The target is a thioesterase from a Lachnospiraceae bacterium, possibly one domain of it: MRKFWQRKKYSMEEGIKGRAESIVTPDKTAISMKSGNLPVYATPAVVALMEQASYESVAPYLEDGEATVGVSMEVKHIAATHENRKVWAESTLTAVDGRRLLFEVIAYDEDKCIAKGSHERVVINIEKFMGK

The starting binder is an antibody Fv: VH: EVQLQESGPSLVKPSQTLSLTCSVTGDSITSHYYSWIRKFPGNKLEYMGYIDDSGGTYYHPSLKSRISITRDTSKNQYYLQLNSVTTEDTATYYCARNPGYYWGQGTSVTVSS VL: DIVLTQSPATLSVTPGDSVSLSCRASQSIMTALHWYQQKSHESPRLLIKYASELVSGIPSRFSGSGSGTDFTLSINSVETEDFGMYFCQQGYENPYTFGGGTKLEIK

Structure prediction before any mutation:
């Protein structure tokens, strides 16, 4: 029987939290990212920030040679944020089903919640995923 | 330093319109969301609504038919109008900057004949 | 509307006691929960923002914890100036709502 598998110090469990922070620079506006015509924080940029919070939160729990890849993002971007404002996203790992990881995600600026939703990632072997 | 101050009548008759002013110093009202919140007798707080940094508004559904929040950016003031008041609108009214980081001192408004 | 239920309604304590005040949301609000103190004849004062972030100038004996639906405001070694009303407020979705409050009073 295989009994010598080395376990990571931490186990991947529900409740793992992540956070990512940013400033709305000109390159992250809707007009710059071609996701709209206004110089406000782009929805794709909000999504990227939420993804960052999520994948960074679970990185310490992965085995060598593993990563996660995003599978879906369901988000409502419910308020605008102007240039030069601080923003951040937070994630909570809400389900682990084998290699599948489900997150609840939220983003804020200094005044309010600006976005909320859910995000799914899958744990992959990097070498296998990239085709050796 | 950001400061908010409410002003307006302390007594309003039933069926009339309550009109309040919030004067803001130390910040532009176009830089953040600004809100109206009231506290009823018995310590119950109600978030009435806000005006966003672009002048758009949100109102509590129970007030939607009779509330209006407006602003004058040249005076750095924003306003509450509450139409058709009843004695149930008796409360202390506060202006505040979201997420409630700065509050005015509050103004007590009584609705009575 | 998201209902916030605060308990207990009243908490009677002696200065020096450590206490916890509960706020429960009717649905997940993640970390979009703020705590206020209101003393007699004063405006509300923000203590904790986004569930756990202590506001600058608030004494470190105050702390917040929780996410999702269950939130706690903790006061380590209550001081006489801490007596008054405590409210939670959610900023997750409109309409924003407050809890019913907890009165912290001297025993």
């Amino acid at each position: 029987m295989r009994k010598f598998w080395q376990r990571k110090k931490y186990s991947m469990e529900e409740g793992i939290k992540g956070r990512a922070e940013s400033i709305v620079t000109p390159d992250k506006t809707a007009i710059s990212m071609k996701s709209g015509n206004l110089p406000v924080y782009a929805t794709p940029a909000v999504v990227a920030l939420m993804e960052q919070a999520s994948y960074e939160s679970v990185a310490p729990y992965l085995e060598d040679g593993e990563a996660t890849v995003g599978v879906s993002m369901e988000v409502k971007h419910i308020a605008a944020t102007h240039e030069n404002r601080k923003v951040w996203a937070e994630s909570t790992l809400t389900a682990v089903d084998g290699r599948r990881l489900l997150f609840e995600v939220i983003a804020y600026d200094e005044d309010k919640c600006i976005a909320k939703g859910s995000h799914e990632r899958v744990v992959i072997n990097i070498e296998k995923f990239m085709g050796k | 330093e950001v400061q908010l101050q409410e002003s307006g009548p302390s007594l309003v008759k039933p069926s009339q319109t309550l009109s309040l002013t919030c004067s803001v110093t130390g910040d532009s009202i176009t830089s953040h969301y600004y809100s109206w919140i009231r506290k009823f007798p018995g310590n119950k707080l109600e978030y009435m609504g806000y005006i966003d940094d672009s002048g758009g508004t949100y109102y509590h559904p129970s007030l939607k038919s009779r509330i209006s929040i407006t602003r004058d950016t040249s005076k750095n003031q924003y306003y509450l109008q509450l139409n058709s008041v009843t004695t149930e609108d008796t409360a202390t009214y506060y202006c505040a900057r979201n997420p409630g980081y700065y509050w005015g001192q509050g103004t007590s408004v009584t609705v009575s004949s | 509307d998201i209902v916030l239920t605060q308990s207990p309604a009243t908490l009677s304590v002696t200065p020096g006691d450590s206490v916890s005040l509960s706020c429960r949301a009717s649905q997940s609000i993640m970390t979009a929960l703020h705590w206020y103190q209101q003393k007699s004849h004063e405006s509300p004062r923000l203590l904790i923002k986004y569930a756990s972030e202590l506001v600058s100038g608030i004494p470190s004996r105050f702390s917040g914890s929780g996410s999702g639906t269950d939130f706690t405001l903790s006061i380590n070694s209550v001081e006489t100036e801490d007596f008054g009303m405590y409210f939670c407020q959610q900023g997750y979705e409109n309409p924003y709502t407050f809890g019913g409050g907890t009165k912290l009073e001297i025993k």

Binder residues are marked HC (heavy chain) or LC (light chain) and numbered sequentially along each chain; unmarked residues belong to the target. All structures and outcomes are computed, and none has been tested by experiment.

The site is a set of strands and adjoining loops. The light chain lies across Trp88, Ile106 and Tyr108, with polar contacts to residues including Glu90, Glu104 and Lys116. The heavy chain meets Arg85, Asp111 and Lys112. Each trial is compared with the parent sequence, the best design up to that point.

## Trial 1: LC 31 and 92

The changes are LC Thr31→Ser + LC Tyr92→Gly. In CDR-L1, the threonine hydrogen-bonds to Glu90 and Tyr108. In CDR-L3, the tyrosine rests against Ile106 and Lys116, with a backbone hydrogen bond to the latter.

The modelled interface deteriorates sharply, and the binder can no longer be placed reliably. Losing a whole ring probably costs more than losing a methyl group, but the two effects are not separated.

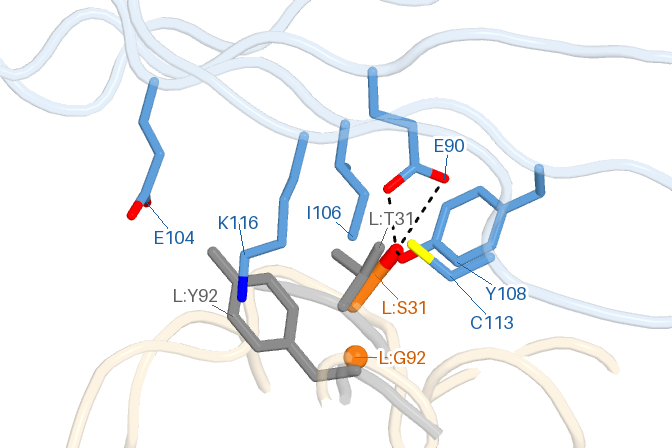
LC Thr31→Ser + LC Tyr92→Gly near Glu90, Ile106, Tyr108 and Lys116, with old side chains gray, new ones orange and target residues blue. The close-ups each come from a single predicted structure, whose polar contacts are dashed; the text goes by what most predictions agree on, which may be fewer bonds.

## Trial 2: LC 96

LC Tyr96→His alters a CDR-L3 residue that only grazes Lys112. The design ranks about level, and the parent sequence stays. Histidine makes no lasting contact, so the original touch probably contributes little.

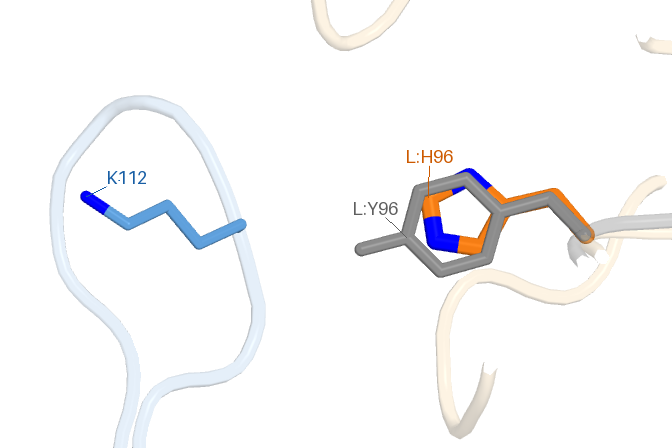
LC Tyr96→His near Lys112.

## Trial 3: HC 30 and LC 92

HC Thr30→Ser + LC Tyr92→Trp pairs a CDR-H1 residue that brushes Arg85 with the ring lying against Ile106 and Lys116. This design ranks worse and is dropped. Both replacements keep the same contacts, which leaves the decline unexplained.

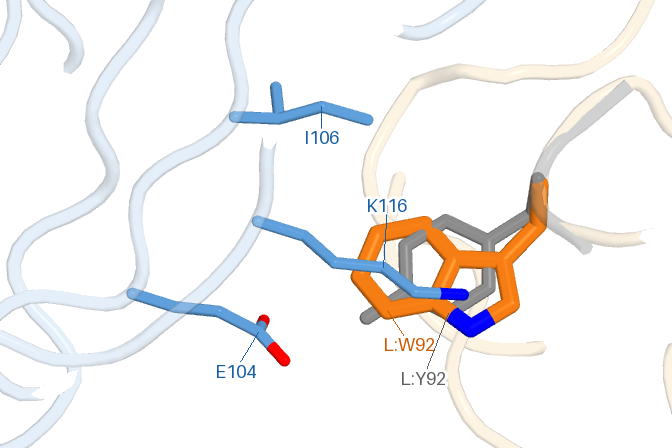
LC Tyr92→Trp beside Glu104, Ile106 and Lys116.

## Trial 4: HC 31 and 98

Next comes HC Ser31→Asn + HC Asn98→Gln. The CDR-H1 serine bonds to Arg85 through its backbone, and the CDR-H3 asparagine leans on Asp111.

The modelled interface improves, and both changes enter the parent sequence. HC Asn31 keeps the backbone bond, while HC Gln98 hydrogen-bonds to the backbone of Asp111. Glutamine's extra methylene may supply the reach, although neither change is tested alone.

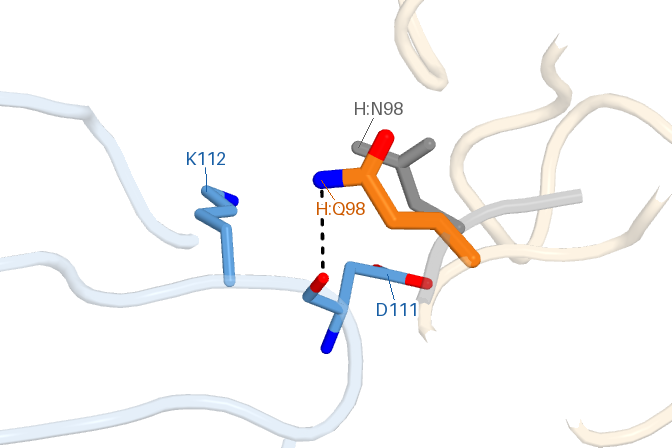
HC Asn98→Gln beside Asp111 and Lys112.

## Trial 5: HC 33 and LC 28

This trial makes HC Tyr33→Phe + LC Ser28→Asn. The CDR-H1 tyrosine now touches and hydrogen-bonds to both Asp111 and Lys112; the CDR-L1 serine bonds to Glu104.

By the model, the variant is less likely to bind, and it is set aside. LC Asn28 preserves its bond, but HC Phe33 retains only its packing with Lys112. The missing hydroxyl is a plausible cause, since it suits such a charged loop.

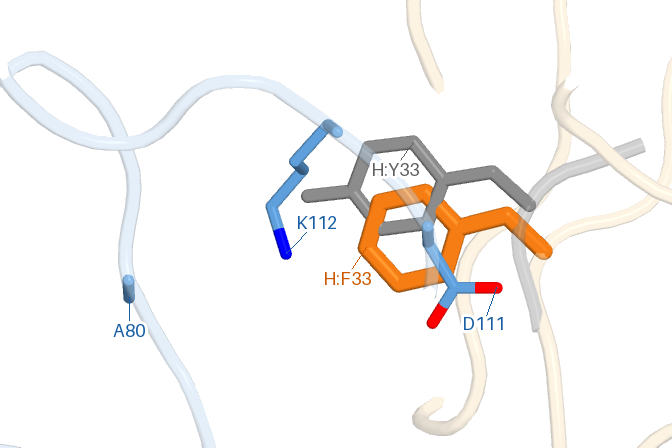
HC Tyr33→Phe near Ala80, Asp111 and Lys112.

## Trial 6: HC 53 and LC 28

In HC Asp53→Thr + LC Ser28→Thr, the CDR-H2 aspartate forms a salt bridge with Arg85 but sits near the like charge of Asp111. The serine is again the partner of Glu104.

The design ranks worse and is not kept. LC Thr28 still bonds to Glu104, whereas HC Thr53 merely skims His82, and HC Tyr33 loses its hydrogen bonds. These losses apparently outweigh the relieved repulsion and new bonds from LC Tyr50 to the target backbone.

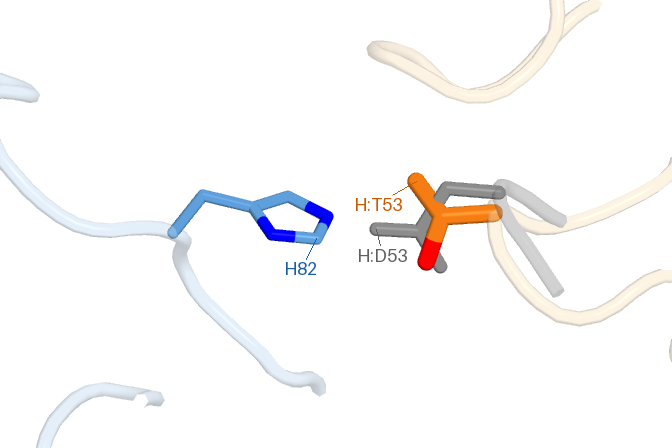
HC Asp53→Thr near His82, with the old binder laid onto the new pose.

## Trial 7: LC 29 and 50

The changes are LC Ile29→Leu + LC Tyr50→Phe. The CDR-L1 isoleucine has no stable target contact, and the CDR-L2 tyrosine sits against Trp88 and Tyr108.

The result ranks better and becomes the parent sequence. LC Leu29 lightly touches Ile106 and Tyr108, while LC Phe50 keeps both aromatic partners and adds Glu110, Asp111 and Lys112. HC Pro99 gains contact with Asp111 as HC Tyr33 loses it. Without its hydroxyl, the ring may settle more closely against the target.

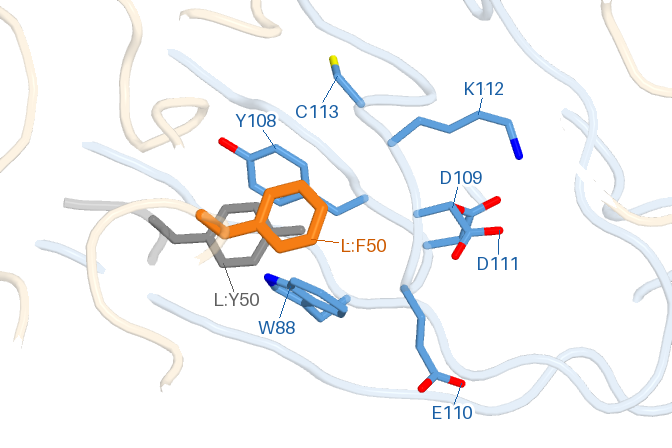
LC Tyr50→Phe among Trp88, Tyr108 and the stretch from Asp109 to Cys113.

## Trial 8: HC 33 and LC 91

HC Tyr33→Ile + LC Gly91→Lys replaces a ring touching Lys112 and a CDR-L3 glycine in marginal contact with Cys113. The model finds this design much less likely to bind, so it is discarded.

LC Lys91 forms a salt bridge with Asp111 and contacts Lys112 and Cys113, but the pose shifts. HC Ile33 hardly reaches Lys112, HC His32 loses its bond to Asp111, and LC Met30 loses packing. The new salt bridge seems not to compensate for the disruption.

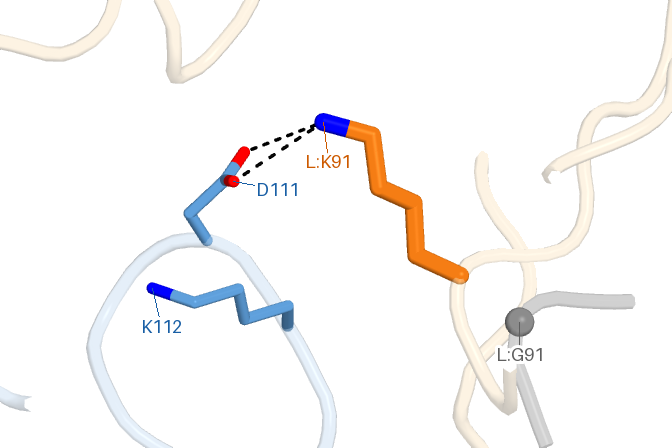
LC Gly91→Lys beside Asp111 and Lys112.

## Trial 9: LC 55

LC Val55→Ala trims a CDR-L2 residue with no regular target contact. The ranking is essentially unchanged, and the parent sequence stands. Alanine makes no contact either, which probably explains the indifference.

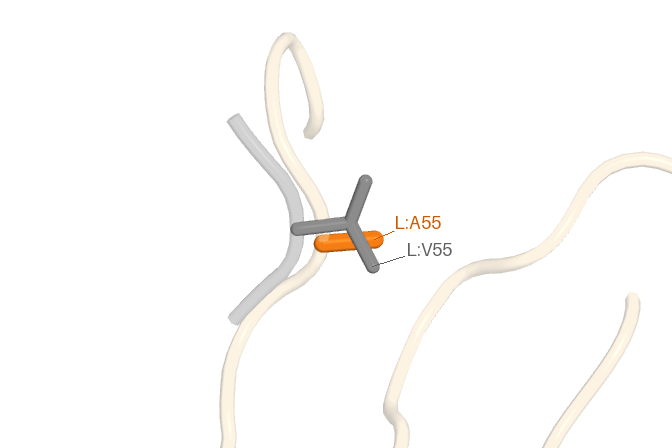
LC Val55→Ala, with no target residue close enough to draw.

## Trial 10: LC 50

LC Phe50→Tyr restores the hydroxyl to the ring touching Trp88, Tyr108 and Glu110 through Lys112. The modelled interface deteriorates, so phenylalanine stays.

Tyrosine keeps only Trp88 and Tyr108, and HC Pro99 leaves Asp111, although HC Tyr33 recovers contacts. Because LC Leu29 is still present, this isolates a benefit from LC Phe50, plausibly a closer fit.

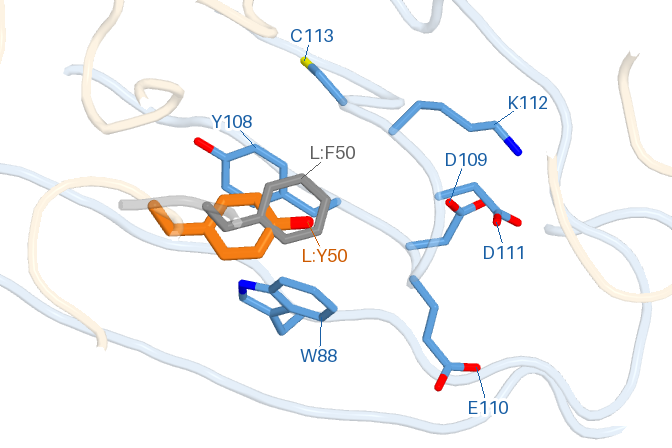
LC Phe50→Tyr beside Trp88, Tyr108 and the stretch from Asp109 to Cys113.

## Trial 11: HC 56 and LC 50

HC Gly56→Ser + LC Phe50→Tyr combines the same ring change with one at a CDR-H2 glycine that has no settled target contact. This variant ranks far worse and is dropped.

Tyrosine again touches only Trp88 and Tyr108, and HC Ser56 gains no partner. The contacts do not explain the steeper fall; the loop may need glycine's backbone freedom.

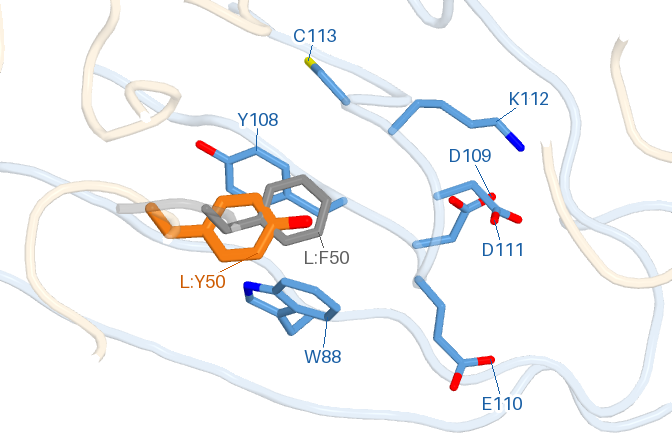
LC Phe50→Tyr near Trp88, Tyr108 and Asp109 through Cys113.

## Trial 12: LC 91

LC Gly91→Phe puts a ring where glycine just brushes Cys113. By the model, the design is more likely to bind, and it becomes the parent sequence.

LC Phe91 nestles against Tyr108, Lys112 and Cys113. It probably fills vacant space with nonpolar surface, outweighing some contacts lost by LC Thr31 and LC Phe50.

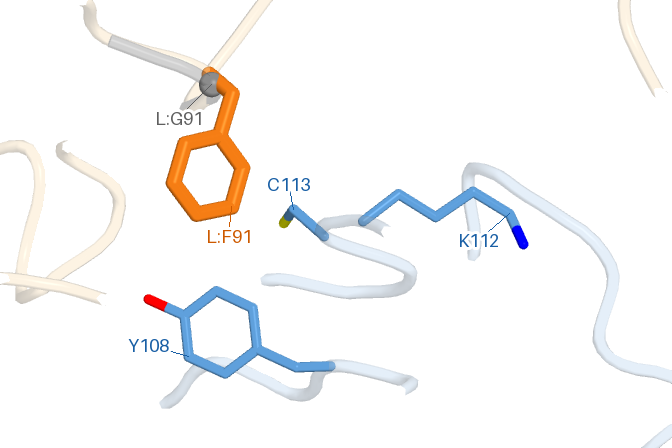
LC Gly91→Phe against Tyr108, Lys112 and Cys113.

## Trial 13: LC 91

LC Phe91→Tyr adds a hydroxyl to the ring lying against Tyr108, Lys112 and Cys113. The modelled interface deteriorates greatly, and the change is rejected.

Tyrosine bonds to the backbone of Asp111 and still touches Lys112, but gives up Tyr108 and Cys113. HC Pro99 also loses Asp111. The hydroxyl appears to draw the ring out of its seat.

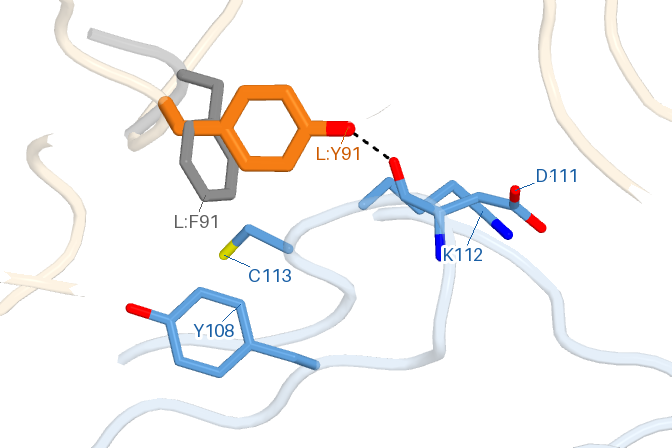
LC Phe91→Tyr among Tyr108, Asp111, Lys112 and Cys113.

## Trial 14: HC 32

HC His32→Tyr replaces a CDR-H1 residue that hydrogen-bonds to Asp111. The ranking hardly moves, and histidine is retained. Tyrosine lies against Asp111 instead, apparently an even trade of bonding for packing.

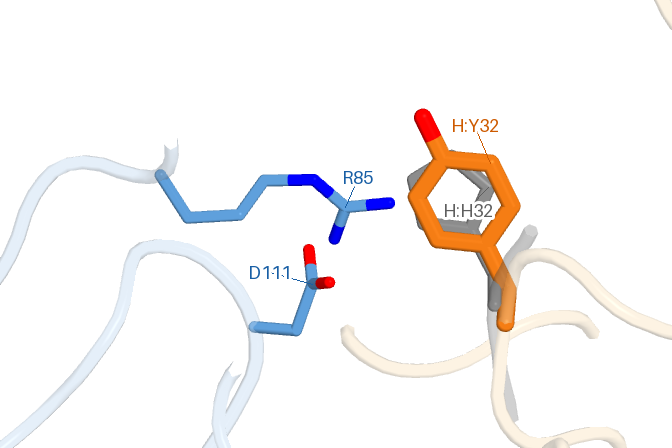
HC His32→Tyr near Arg85 and Asp111.

## Trial 15: LC 50 and 91

LC Phe50→Tyr + LC Phe91→Met alters two rings that share Tyr108. The first also touches Trp88, and the second Lys112 and Cys113. The design ranks worse and is not adopted.

LC Tyr50 keeps both partners, but LC Met91 only grazes Asp111 and Cys113, and HC Asp53 loses a hydrogen bond to His82. A flexible chain may replace a flat ring poorly, though the tyrosine could account for the decline.

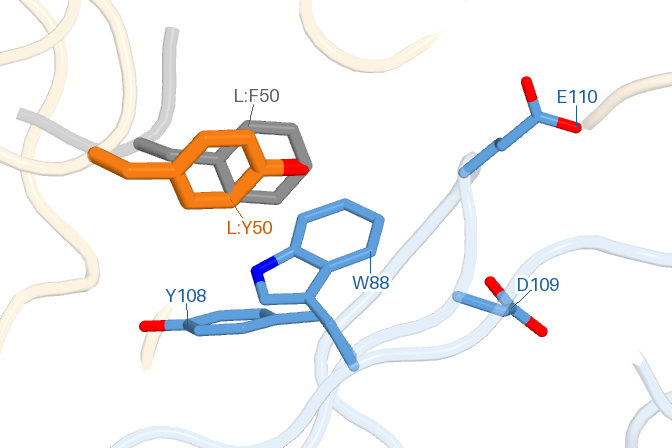
LC Phe50→Tyr beside Trp88, Tyr108, Asp109 and Glu110.

## Trial 16: HC 33 and LC 91

HC Tyr33→Phe + LC Phe91→Trp changes two rings that meet Lys112, the second also touching Tyr108 and Cys113. Binding is much less likely by the model, and the parent sequence stays.

HC Phe33 contacts Asp111 and Lys112, while LC Trp91 makes only glancing contact with Asp111 and Cys113. Tryptophan is probably too bulky for the space, although the heavy-chain change may contribute.

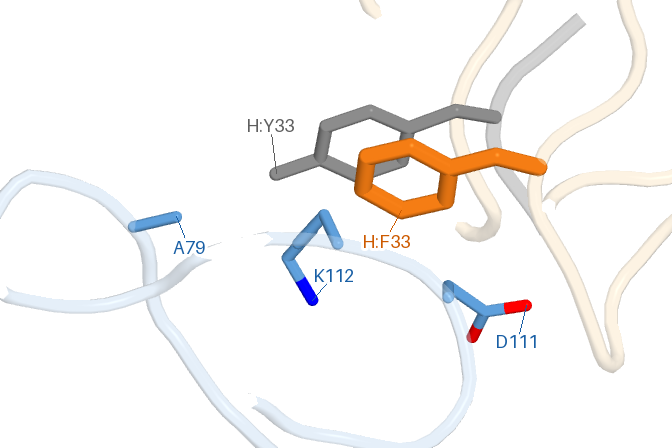
HC Tyr33→Phe near Ala79, Asp111 and Lys112.

## The resulting design

The best design comes from trial 12 and carries HC Ser31→Asn + HC Asn98→Gln + LC Ile29→Leu + LC Tyr50→Phe + LC Gly91→Phe. It ranks far better than the start, and its interface is predicted with confidence.

Its sequence is: VH: EVQLQESGPSLVKPSQTLSLTCSVTGDSITNHYYSWIRKFPGNKLEYMGYIDDSGGTYYHPSLKSRISITRDTSKNQYYLQLNSVTTEDTATYYCARQPGYYWGQGTSVTVSS VL: DIVLTQSPATLSVTPGDSVSLSCRASQSLMTALHWYQQKSHESPRLLIKFASELVSGIPSRFSGSGSGTDFTLSINSVETEDFGMYFCQQFYENPYTFGGGTKLEIK

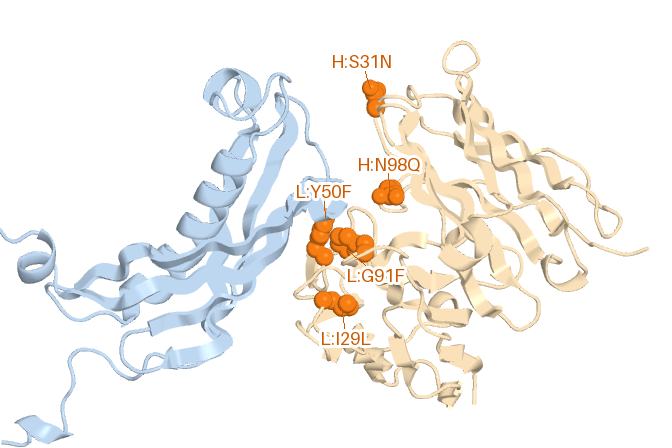
The whole final complex, with the target pale blue, the binder pale orange and side chains that differ from the start as orange spheres.

## What the target wants

The predictions favor a nonpolar core around Tyr108, with phenylalanine at LC 50, reaching Trp88, and at LC 91, reaching Lys112 and Cys113. LC Met30, LC Ala32 and LC Tyr92 extend this packing along the strands.

Around that core, the favored design keeps polar partners: LC Ser28 for Glu104, LC Thr31 for Glu90 and Tyr108, LC Ser67 for Lys17, LC Glu93 for Lys116 and HC Asp53 for His82. HC Tyr33 and HC Pro99 lie against Lys112 and Asp111 respectively, and HC 32 accepts histidine or tyrosine.

The predictions argue against a hydroxyl on either core phenylalanine. Less certainly, because the changes come in pairs, they disfavor lysine, methionine or tryptophan at LC 91 and replacement of HC Tyr33, HC Asp53, HC Gly56 or LC Tyr92. At LC 91 especially, a well-seated ring fares better than a new hydrogen bond that comes at the cost of packing.